# Nanobody substitutions against an Arthrobacter DUF397 protein

The target is a DUF397 domain-containing protein from an unclassified Arthrobacter.

Target sequence: MIPKTVSELQYQIAQTRISPASYSIGEFGDDRSCIVQAPDGDWETFNGERGKKLDLRRWDDEGDACVFFVGTLWAQTMQLLHKDNL

Starting nanobody, numbered sequentially along the chain: QVQLVESGGGSVQAGGSLRLSCAASGSTFSILSAGWFRQAPGKEREGVAALYVSGGITYYANSVKGRFTVSLDNAKNTVYLQMNSLKPEDTALYYCAALVIVRDRDGDRTLEFYWGQGTQVTVSA

Predicted complex (target, then binder):
């Protein structure tokens, strides 16, 4: 299923060989891909670096943020998801 | 169900160019992300080039930036890797991979991961 929530996203990514150090879900993390909810209720995706949010994008829909997050994370890590590694 | 088939591999002298193709076919689907990774004998797999289709966001390994270009022809569901200024260290088995969105009979969207069987690229000095 396509993840519609960050809980579903977390569960699905945990089933892969993607290192937990390469992403952060629900909170800021340096040197990794992040997806968090802003105080105003919108969702943010970004790369954390030295306390800053690089390539920041905002989403009003949690599901849209999750699809973007998984799609871009996959594109950066696809060699880890090959069937011989699963 | 989707199948990926790579083509365009072969042997070339250093400094030459090759264009790899990856044709995706099957049931109704859309490509969310696609790209290429490679593995040389005795080495770990490494990502080479990839794109996230919406907005055309691309990623490249540092070792290939400026030499390789990934692209997608949506009408043909075909992902390309243009490889220029090839070096002997580019010798590897190259795999295409795609993350696709498919719809089930209820109209719900699912994510599916597919990989090709690989195409050999050999670059001689």
């Amino acid at each position: 299923m396509i993840p519609k929530t960050v809980s579903e996203l977390q569960y699905q990514i945990a089933q892969t060989r993607i290192s937990p150090a390469s992403y952060s879900i629900g909170e800021f993390g340096d040197d990794r891909s992040c997806i968090v909810q802003a105080p105003d209720g919108d969702w943010e995706t970004f790369n954390g670096e030295r306390g800053k949010k690089l390539d920041l994008r905002r989403w009003d829909d949690e599901g849209d943020a999750c699809v973007f997050f998984v799609g871009t994370l996959w594109a950066q890590t696809m060699q880890l998801l090959h069937k011989d590694n699963l | 169900q989707v199948q990926l088939v790579e083509s365009g591999g072969g042997s070339v002298q250093a400094g030459g160019s090759l264009r790899l193709s990856c044709a995706a076919s099957g049931s109704t689907f859309s490509i969310l992300s696609a790209g290429w990774f490679r593995q040389a004998p005795g080495k770990e797999r490494e990502g080479v080039a990839a794109l996230y289709v919406s907005g055309g966001i691309t990623y490249y390994a540092n070792s290939v930036k400026g030499r390789f270009t990934v692209s997608l022809d949506n009408a043909k569901n075909t992902v390309y890797l243009q490889m220029n200024s090839l070096k002997p260290e580019d010798t590897a088995l190259y795999y295409c991979a795609a993350l696709v969105i498919v719809r089930d009979r209820d109209g719900d969207r699912t994510l599916e991961f597919y990989w090709g069987q690989g195409t050999q690229v050999t670059v001689s000095a």

Nothing here is measured in a laboratory: both the structures and the effect of each substitution are computed predictions.

## Round 1: F113N

F113N, in the binder's CDR3, gives a predicted gain. The phenylalanine rests against target W74, whereas the asparagine hydrogen-bonds to it. Tryptophan offers a polar NH as well as an aromatic face, which may be why a small amide suits this spot. N113 enters the parent sequence, the best design so far.

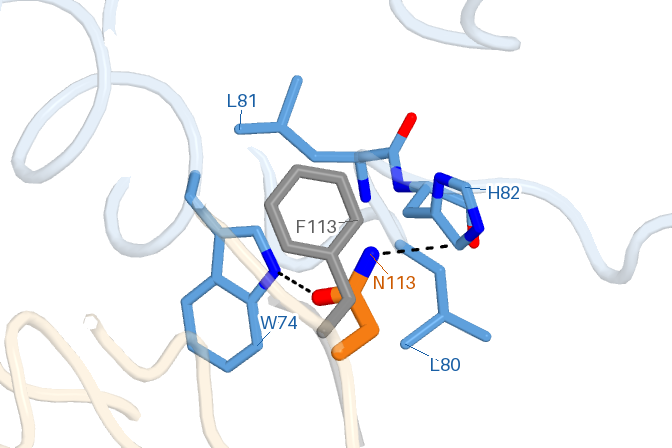
F113N near target W74, L80, L81 and H82, with the old side chain gray, the new one orange and target residues blue. These views use one predicted model apiece and draw its polar contacts as dashes; only those that persist from model to model count as bonds in the text.

## Round 2: I57K

I57K, in CDR2, comes out behind in the prediction. The isoleucine's contact with target F68 gives way to a salt bridge with target D55. In this background, the charge pair may not repay the lost nonpolar contact. I57 stays.

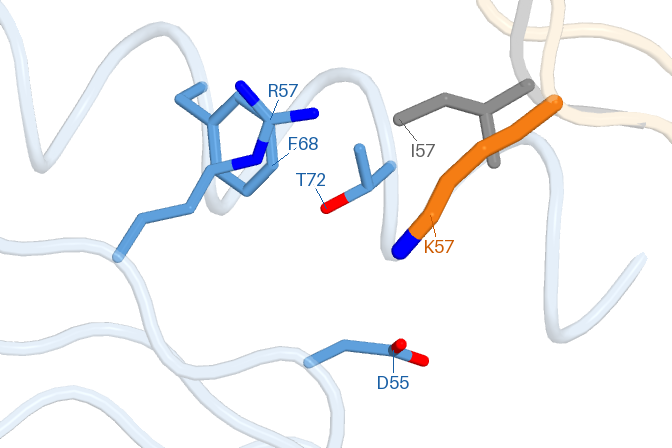
I57K with target D55, R57, F68 and T72.

## Round 3: Y52H, S54R, R109K, T110S

Y52H and S54R in CDR2, with R109K and T110S in CDR3, are predicted to stabilize the complex. H52 keeps the tyrosine's contacts with target F68, G71 and T72 and adds a hydrogen bond to the F68 backbone. Where the serine had no lasting contact, R54 lies against target W59 and F68 and forms a backbone hydrogen bond with target R57, despite their like charges.

Meanwhile, K109 loses the arginine's backbone hydrogen bond to target I2, and S110 gives up target M1. Binder I57 leaves F68 and binder I101 leaves I2. The new CDR2 contacts plausibly outweigh these losses, though no single substitution can be credited. All four are carried forward.

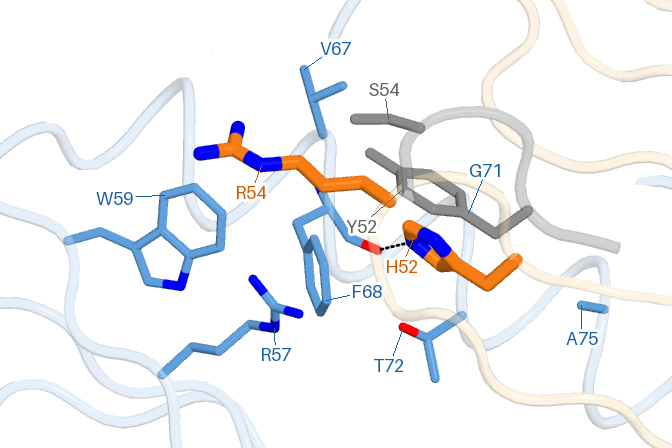
Y52H and S54R with target R57, W59, F68, G71 and T72.

## Round 4: A34M, R54F, I57T, N113F

A34M in CDR1, combined with R54F, I57T and N113F, produces a large predicted loss. F54 keeps the backbone hydrogen bond but leaves target W59 and F68, and T57 loses the contact that the parent's isoleucine now makes with target D55. F113 trades its hydrogen bond for packing on target W74 and L80, while M34, like the alanine, only grazes W74. Thinner CDR2 contact may contribute, and the set is dropped.

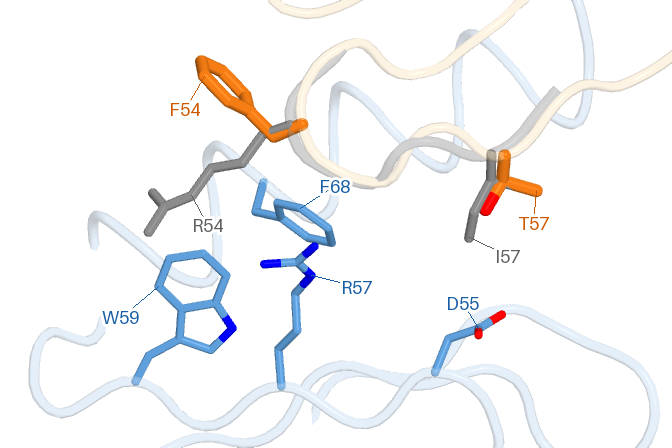
R54F and I57T with target D55, R57, W59 and F68.

## Round 5: L32N, L51Y, R54Y, N113G

L32N in CDR1 and L51Y in CDR2, with R54Y and N113G, come out far behind in the prediction. N32 exchanges the leucine's packing on target V67 and G71 for a hydrogen bond to the V67 backbone, and Y51 loses a faint contact with target A75. Y54 still covers target W59 and F68 but lacks the backbone hydrogen bond, and G113 cannot keep the bond to W74. New hydrogen bonds from binder H52 to target T72 apparently do not compensate. None is kept.

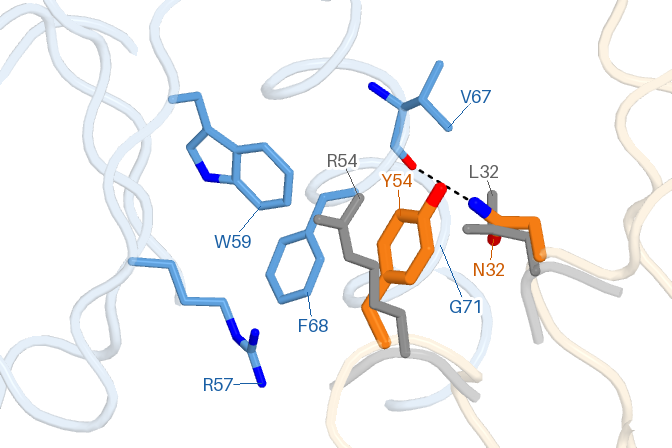
R54Y and L32N with target R57, W59, V67, F68 and G71.

## Round 6: L32F, L51W, H52F, I101D

L32F, L51W and H52F, with I101D in CDR3, are computed to be strongly unfavorable. The variant has no reliable docking, so its contacts cannot be read. It enlarges two leucines, removes the histidine's hydrogen-bonding groups and puts a charge near the target's nonpolar V67, any of which could matter. The parent sequence stands.

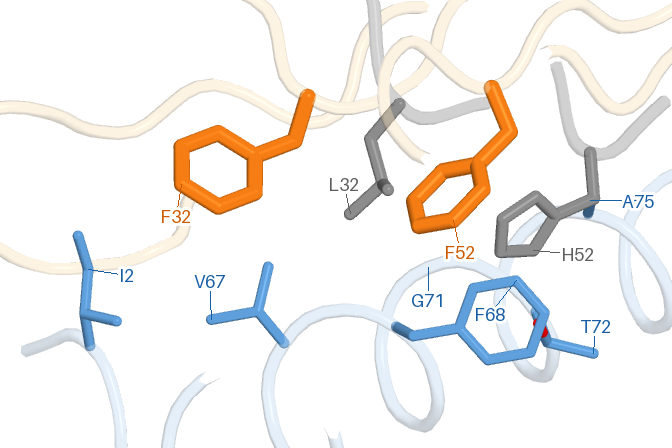
H52F and L32F with target V67, F68, G71 and T72.

## Round 7: L51Y

L51Y alone gives a predicted loss. Both side chains only brush target A75, so direct contact does not explain it. Binder R54 loses its backbone hydrogen bond to target R57 while H52 gains one to the target T72 backbone, suggesting that the bulkier residue shifts CDR2. L51 is retained.

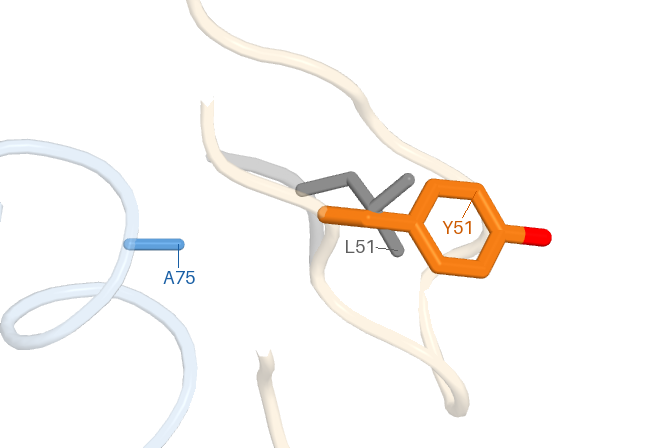
L51Y beside target A75.

## Round 8: L99W

L99W, in CDR3, is predicted to destabilize the complex severely. The leucine sits against target W74, whereas the variant cannot be placed with confidence. The space beside this target helix probably cannot take an indole ring, and L99 stays.

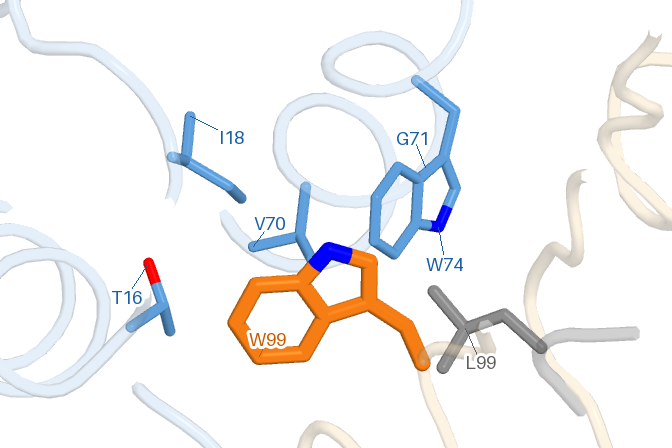
L99W with target T16, I18, V70, G71 and W74.

## Round 9: S33L, A50V, R54Y, Y59Q

S33L in CDR1, with A50V, R54Y and Y59Q in CDR2, brings a large predicted loss and is discarded. In the parent sequence, S33 hydrogen-bonds to the backbone of target G71, A50 fits against target A75 and M78, and Y59 covers target A75 and Q76. Enlarging two small residues so near the helix may crowd it, but the variant's placement is too uncertain to tell.

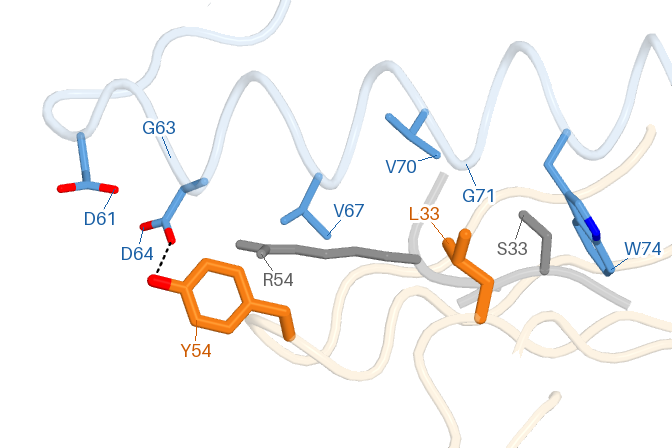
S33L and R54Y with target V67, V70, G71 and W74.

## Round 10: R54A, G55A, I57K, N113F

R54A and G55A in CDR2, with I57K and N113F, leave the prediction essentially unchanged. A54 loses the arginine's contacts with target R57 and W59, but both new alanines touch target F68, and K57 pairs with target D55. F113 packs against target W74 and H82 in place of the hydrogen bond. Gains and losses may cancel, and R54 appears replaceable in this combination. The parent sequence is kept.

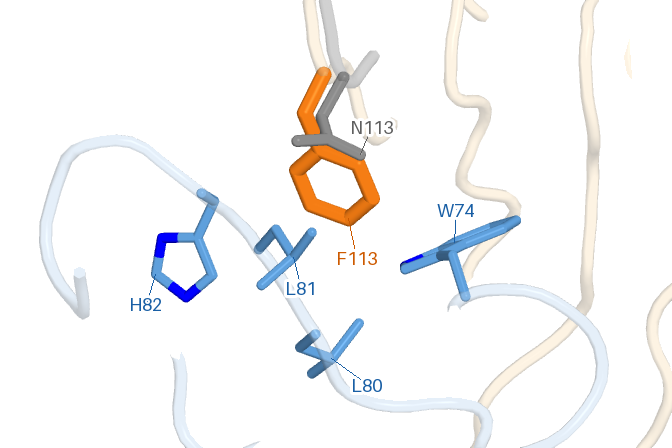
N113F with target W74, L80, L81 and H82.

## Round 11: L32G, A98K, L111V, N113P

L32G, with A98K, L111V and N113P in CDR3, falls far behind in the prediction and is dropped. No dependable complex emerges. The set removes the side chain that meets target V67 and G71, shortens the one that meets target I2 and V70, and places a charge and a proline near target W74. Their effects cannot be separated.

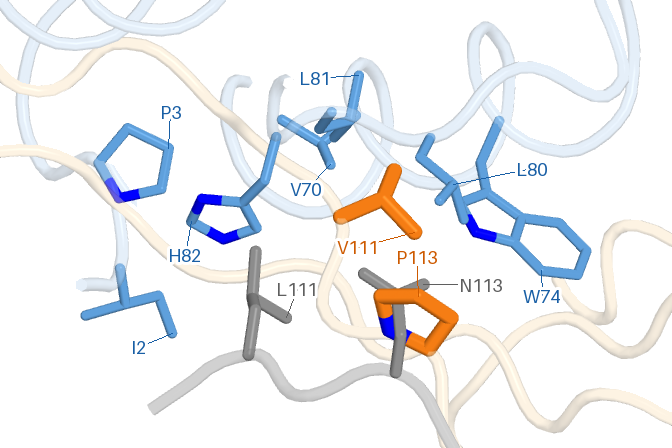
L111V and N113P, laid onto the parent's pose, with target I2, V70 and W74.

## Round 12: G55W, Y59V, L99I, K109F

G55W, Y59V, L99I and K109F are together computed to be highly unfavorable, with no credible binding orientation. Tryptophan adds bulk where glycine skims target R57 and F68, and phenylalanine replaces a lysine that hardly reaches target I2. The β-branched V59 and I99 may fit the target helix less well than tyrosine and leucine. None is adopted.

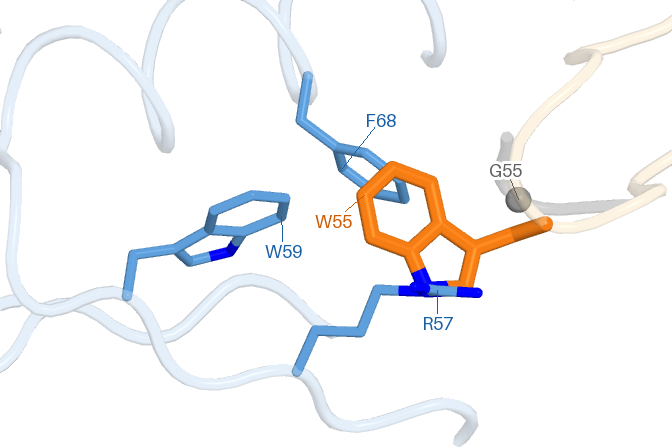
G55W, laid onto the parent's pose, with target R57, W59 and F68.

## Round 13: L32W

L32W causes a large predicted loss by itself. The tryptophan still touches target V67 and adds a hydrogen bond to its backbone, but loses target G71. Because glycine leaves an open patch on a helix, leucine's fit across both residues may matter more than the extra bond. L32 stays.

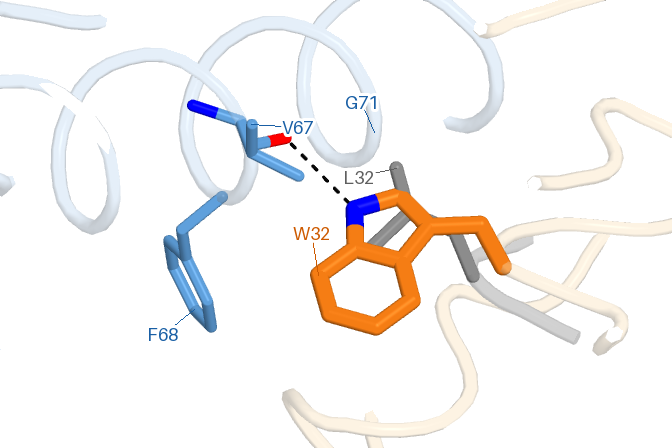
L32W with target V67, F68 and G71.

## Round 14: S33G, R54K, I57F, N113K

S33G, R54K, I57F and N113K are predicted to destabilize the complex greatly. G33 loses the serine's hydrogen bond to target G71 and most of its contact with W74. K54 keeps its packing but loses the backbone hydrogen bond, and K113 bonds to the target L86 backbone instead of W74. F57 adds contact with target F68, seemingly too little to offset this. The set is dropped.

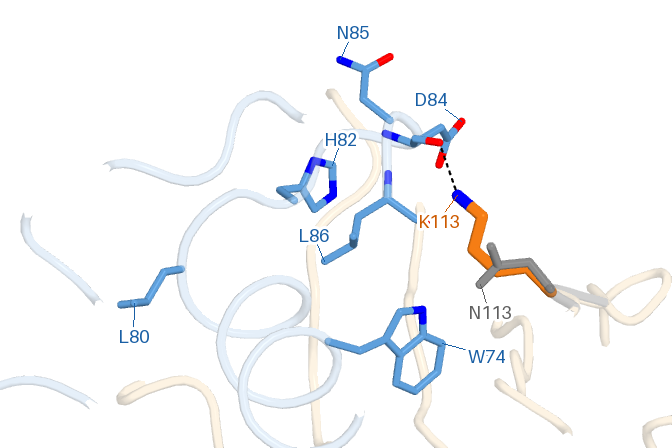
N113K with target W74, L80, H82 and L86.

## Round 15: E112D

E112D, in CDR3, is computed to be neutral. The glutamate has no persistent target contact and the shorter aspartate only grazes target H82, consistent with so little change. The parent sequence keeps E112.

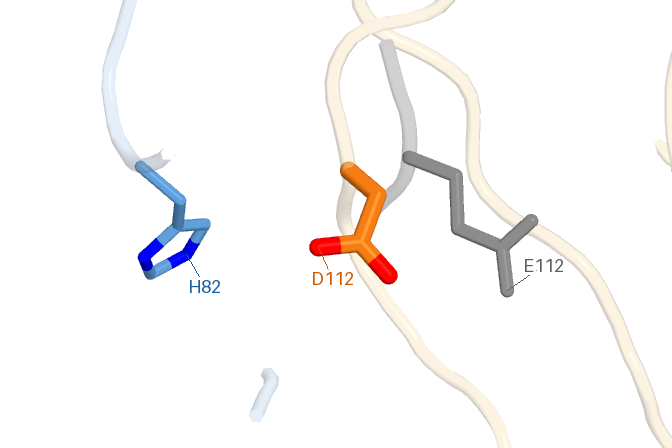
E112D beside target H82.

## Round 16: I57K, V100L, E112D, N113D

I57K, with V100L, E112D and N113D in CDR3, comes out ahead in the prediction. D113 gives up the hydrogen bond to target W74, lies against target L80 and L81, and hydrogen-bonds to the L81 backbone and H82. D112 also bonds to H82, while binder F37 and L99 gain contacts with L80 and L81, respectively. K57 adds the salt bridge to target D55, and position 100 remains out of contact. Binder H52 switches its hydrogen bond from target F68 to T72.

Tested singly in earlier backgrounds, I57K was unfavorable and E112D neutral. The gain may therefore come from the two aspartates jointly holding the target's C-terminal loop, although this round does not isolate that. All four join the parent sequence.

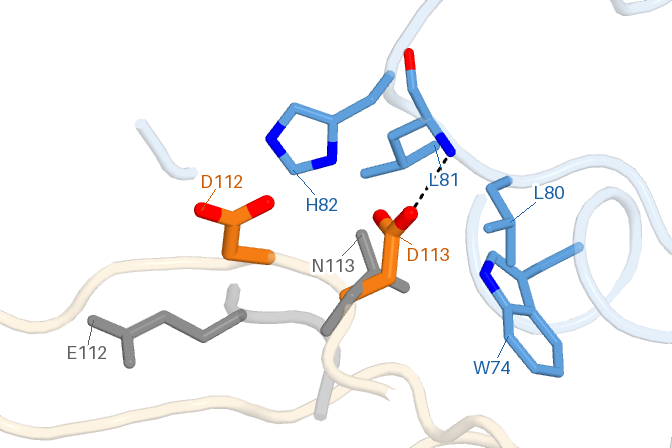
N113D and E112D with target W74, L80, L81 and H82.

## Round 17: D113S

D113S is computed to be unfavorable. Serine hydrogen-bonds to target W74 but loses the aspartate's contacts with target L80, L81 and H82. Binder D112 also lets go of H82, and F37 of L80. This suggests that the carboxylate organizes several loop contacts, which one bond to W74 cannot replace. D113 is retained.

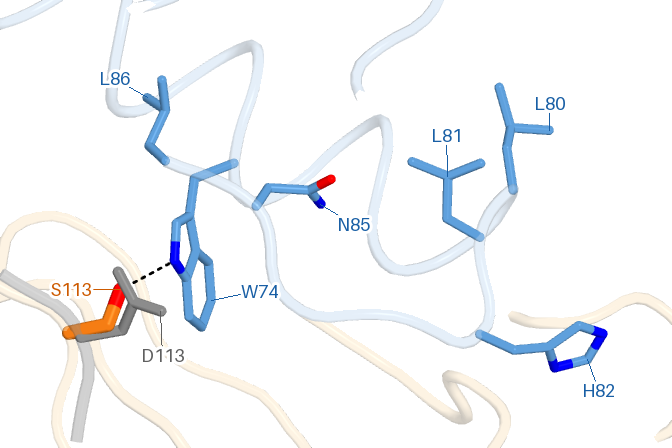
D113S with target W74, L80, L81 and H82.

## Round 18: I31Y, S33A, R54L, D113P

I31Y in CDR1, with S33A, R54L and D113P, gives a predicted loss. Position 31 stays clear of the target. A33 still touches target W74 but has no hydroxyl for G71, and L54 retains only target F68. P113 forfeits the aspartate's loop contacts, and binder L99 leaves target V70 and L81. These losses probably add up, and the set is discarded.

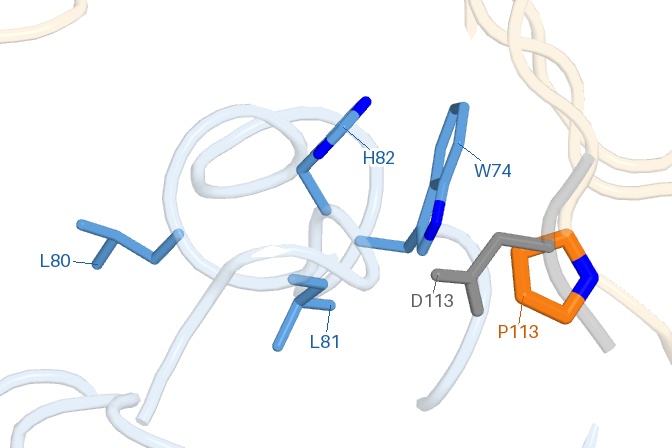
D113P with target W74, L80, L81 and H82.

## Round 19: S33G, Y59I, A97P, S110R

S33G and Y59I, with A97P and S110R in CDR3, end far behind in the prediction, without a trustworthy docking. The set removes the hydroxyl that bonds to target G71 and the ring over target A75 and Q76. It also puts proline against target W74 and arginine near target I2. The cause is unresolved, and none is kept.

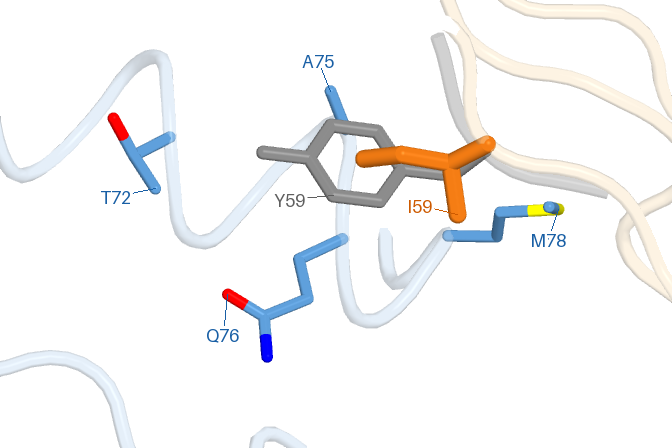
Y59I, laid onto the parent's pose, with target T72, A75, Q76 and M78.

## What the predictions favor

The best design is that of round 16, which comes out far ahead of the start and has a confidently predicted interface.

Final sequence: QVQLVESGGGSVQAGGSLRLSCAASGSTFSILSAGWFRQAPGKEREGVAALHVRGGKTYYANSVKGRFTVSLDNAKNTVYLQMNSLKPEDTALYYCAALLIVRDRDGDKSLDDYWGQGTQVTVSA

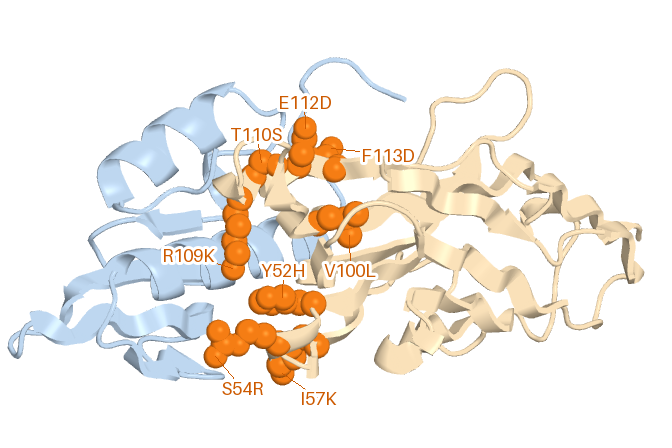
The final complex, with the target pale blue, the binder pale orange and the side chains that differ from the start as orange spheres.

Along the target helix from V67 to Q76, the predictions favor a close fit by modestly sized side chains: binder L32 over V67 and G71, L99 against V70 and W74, and a small hydrogen-bond donor, S33, at the G71 backbone. Binder A50, H52, Y59, A97 and L111 complete this surface, though none was tested alone.

At the target's C-terminal loop, they favor aspartate at binder 113, bonding to L81 and H82 with D112 alongside. Framework residues F37, R45 and W115 add contacts along the same loop. On the other flank, binder R54 covers target W59 and F68 and K57 pairs with target D55, but the value of both appears to depend on context.

The predictions argue against tryptophan at binder 32 or 99, tyrosine at 51 and serine in place of D113. Every set that alters S33 also falls behind. An added hydrogen bond or salt bridge is no assurance of a predicted gain when it displaces existing packing.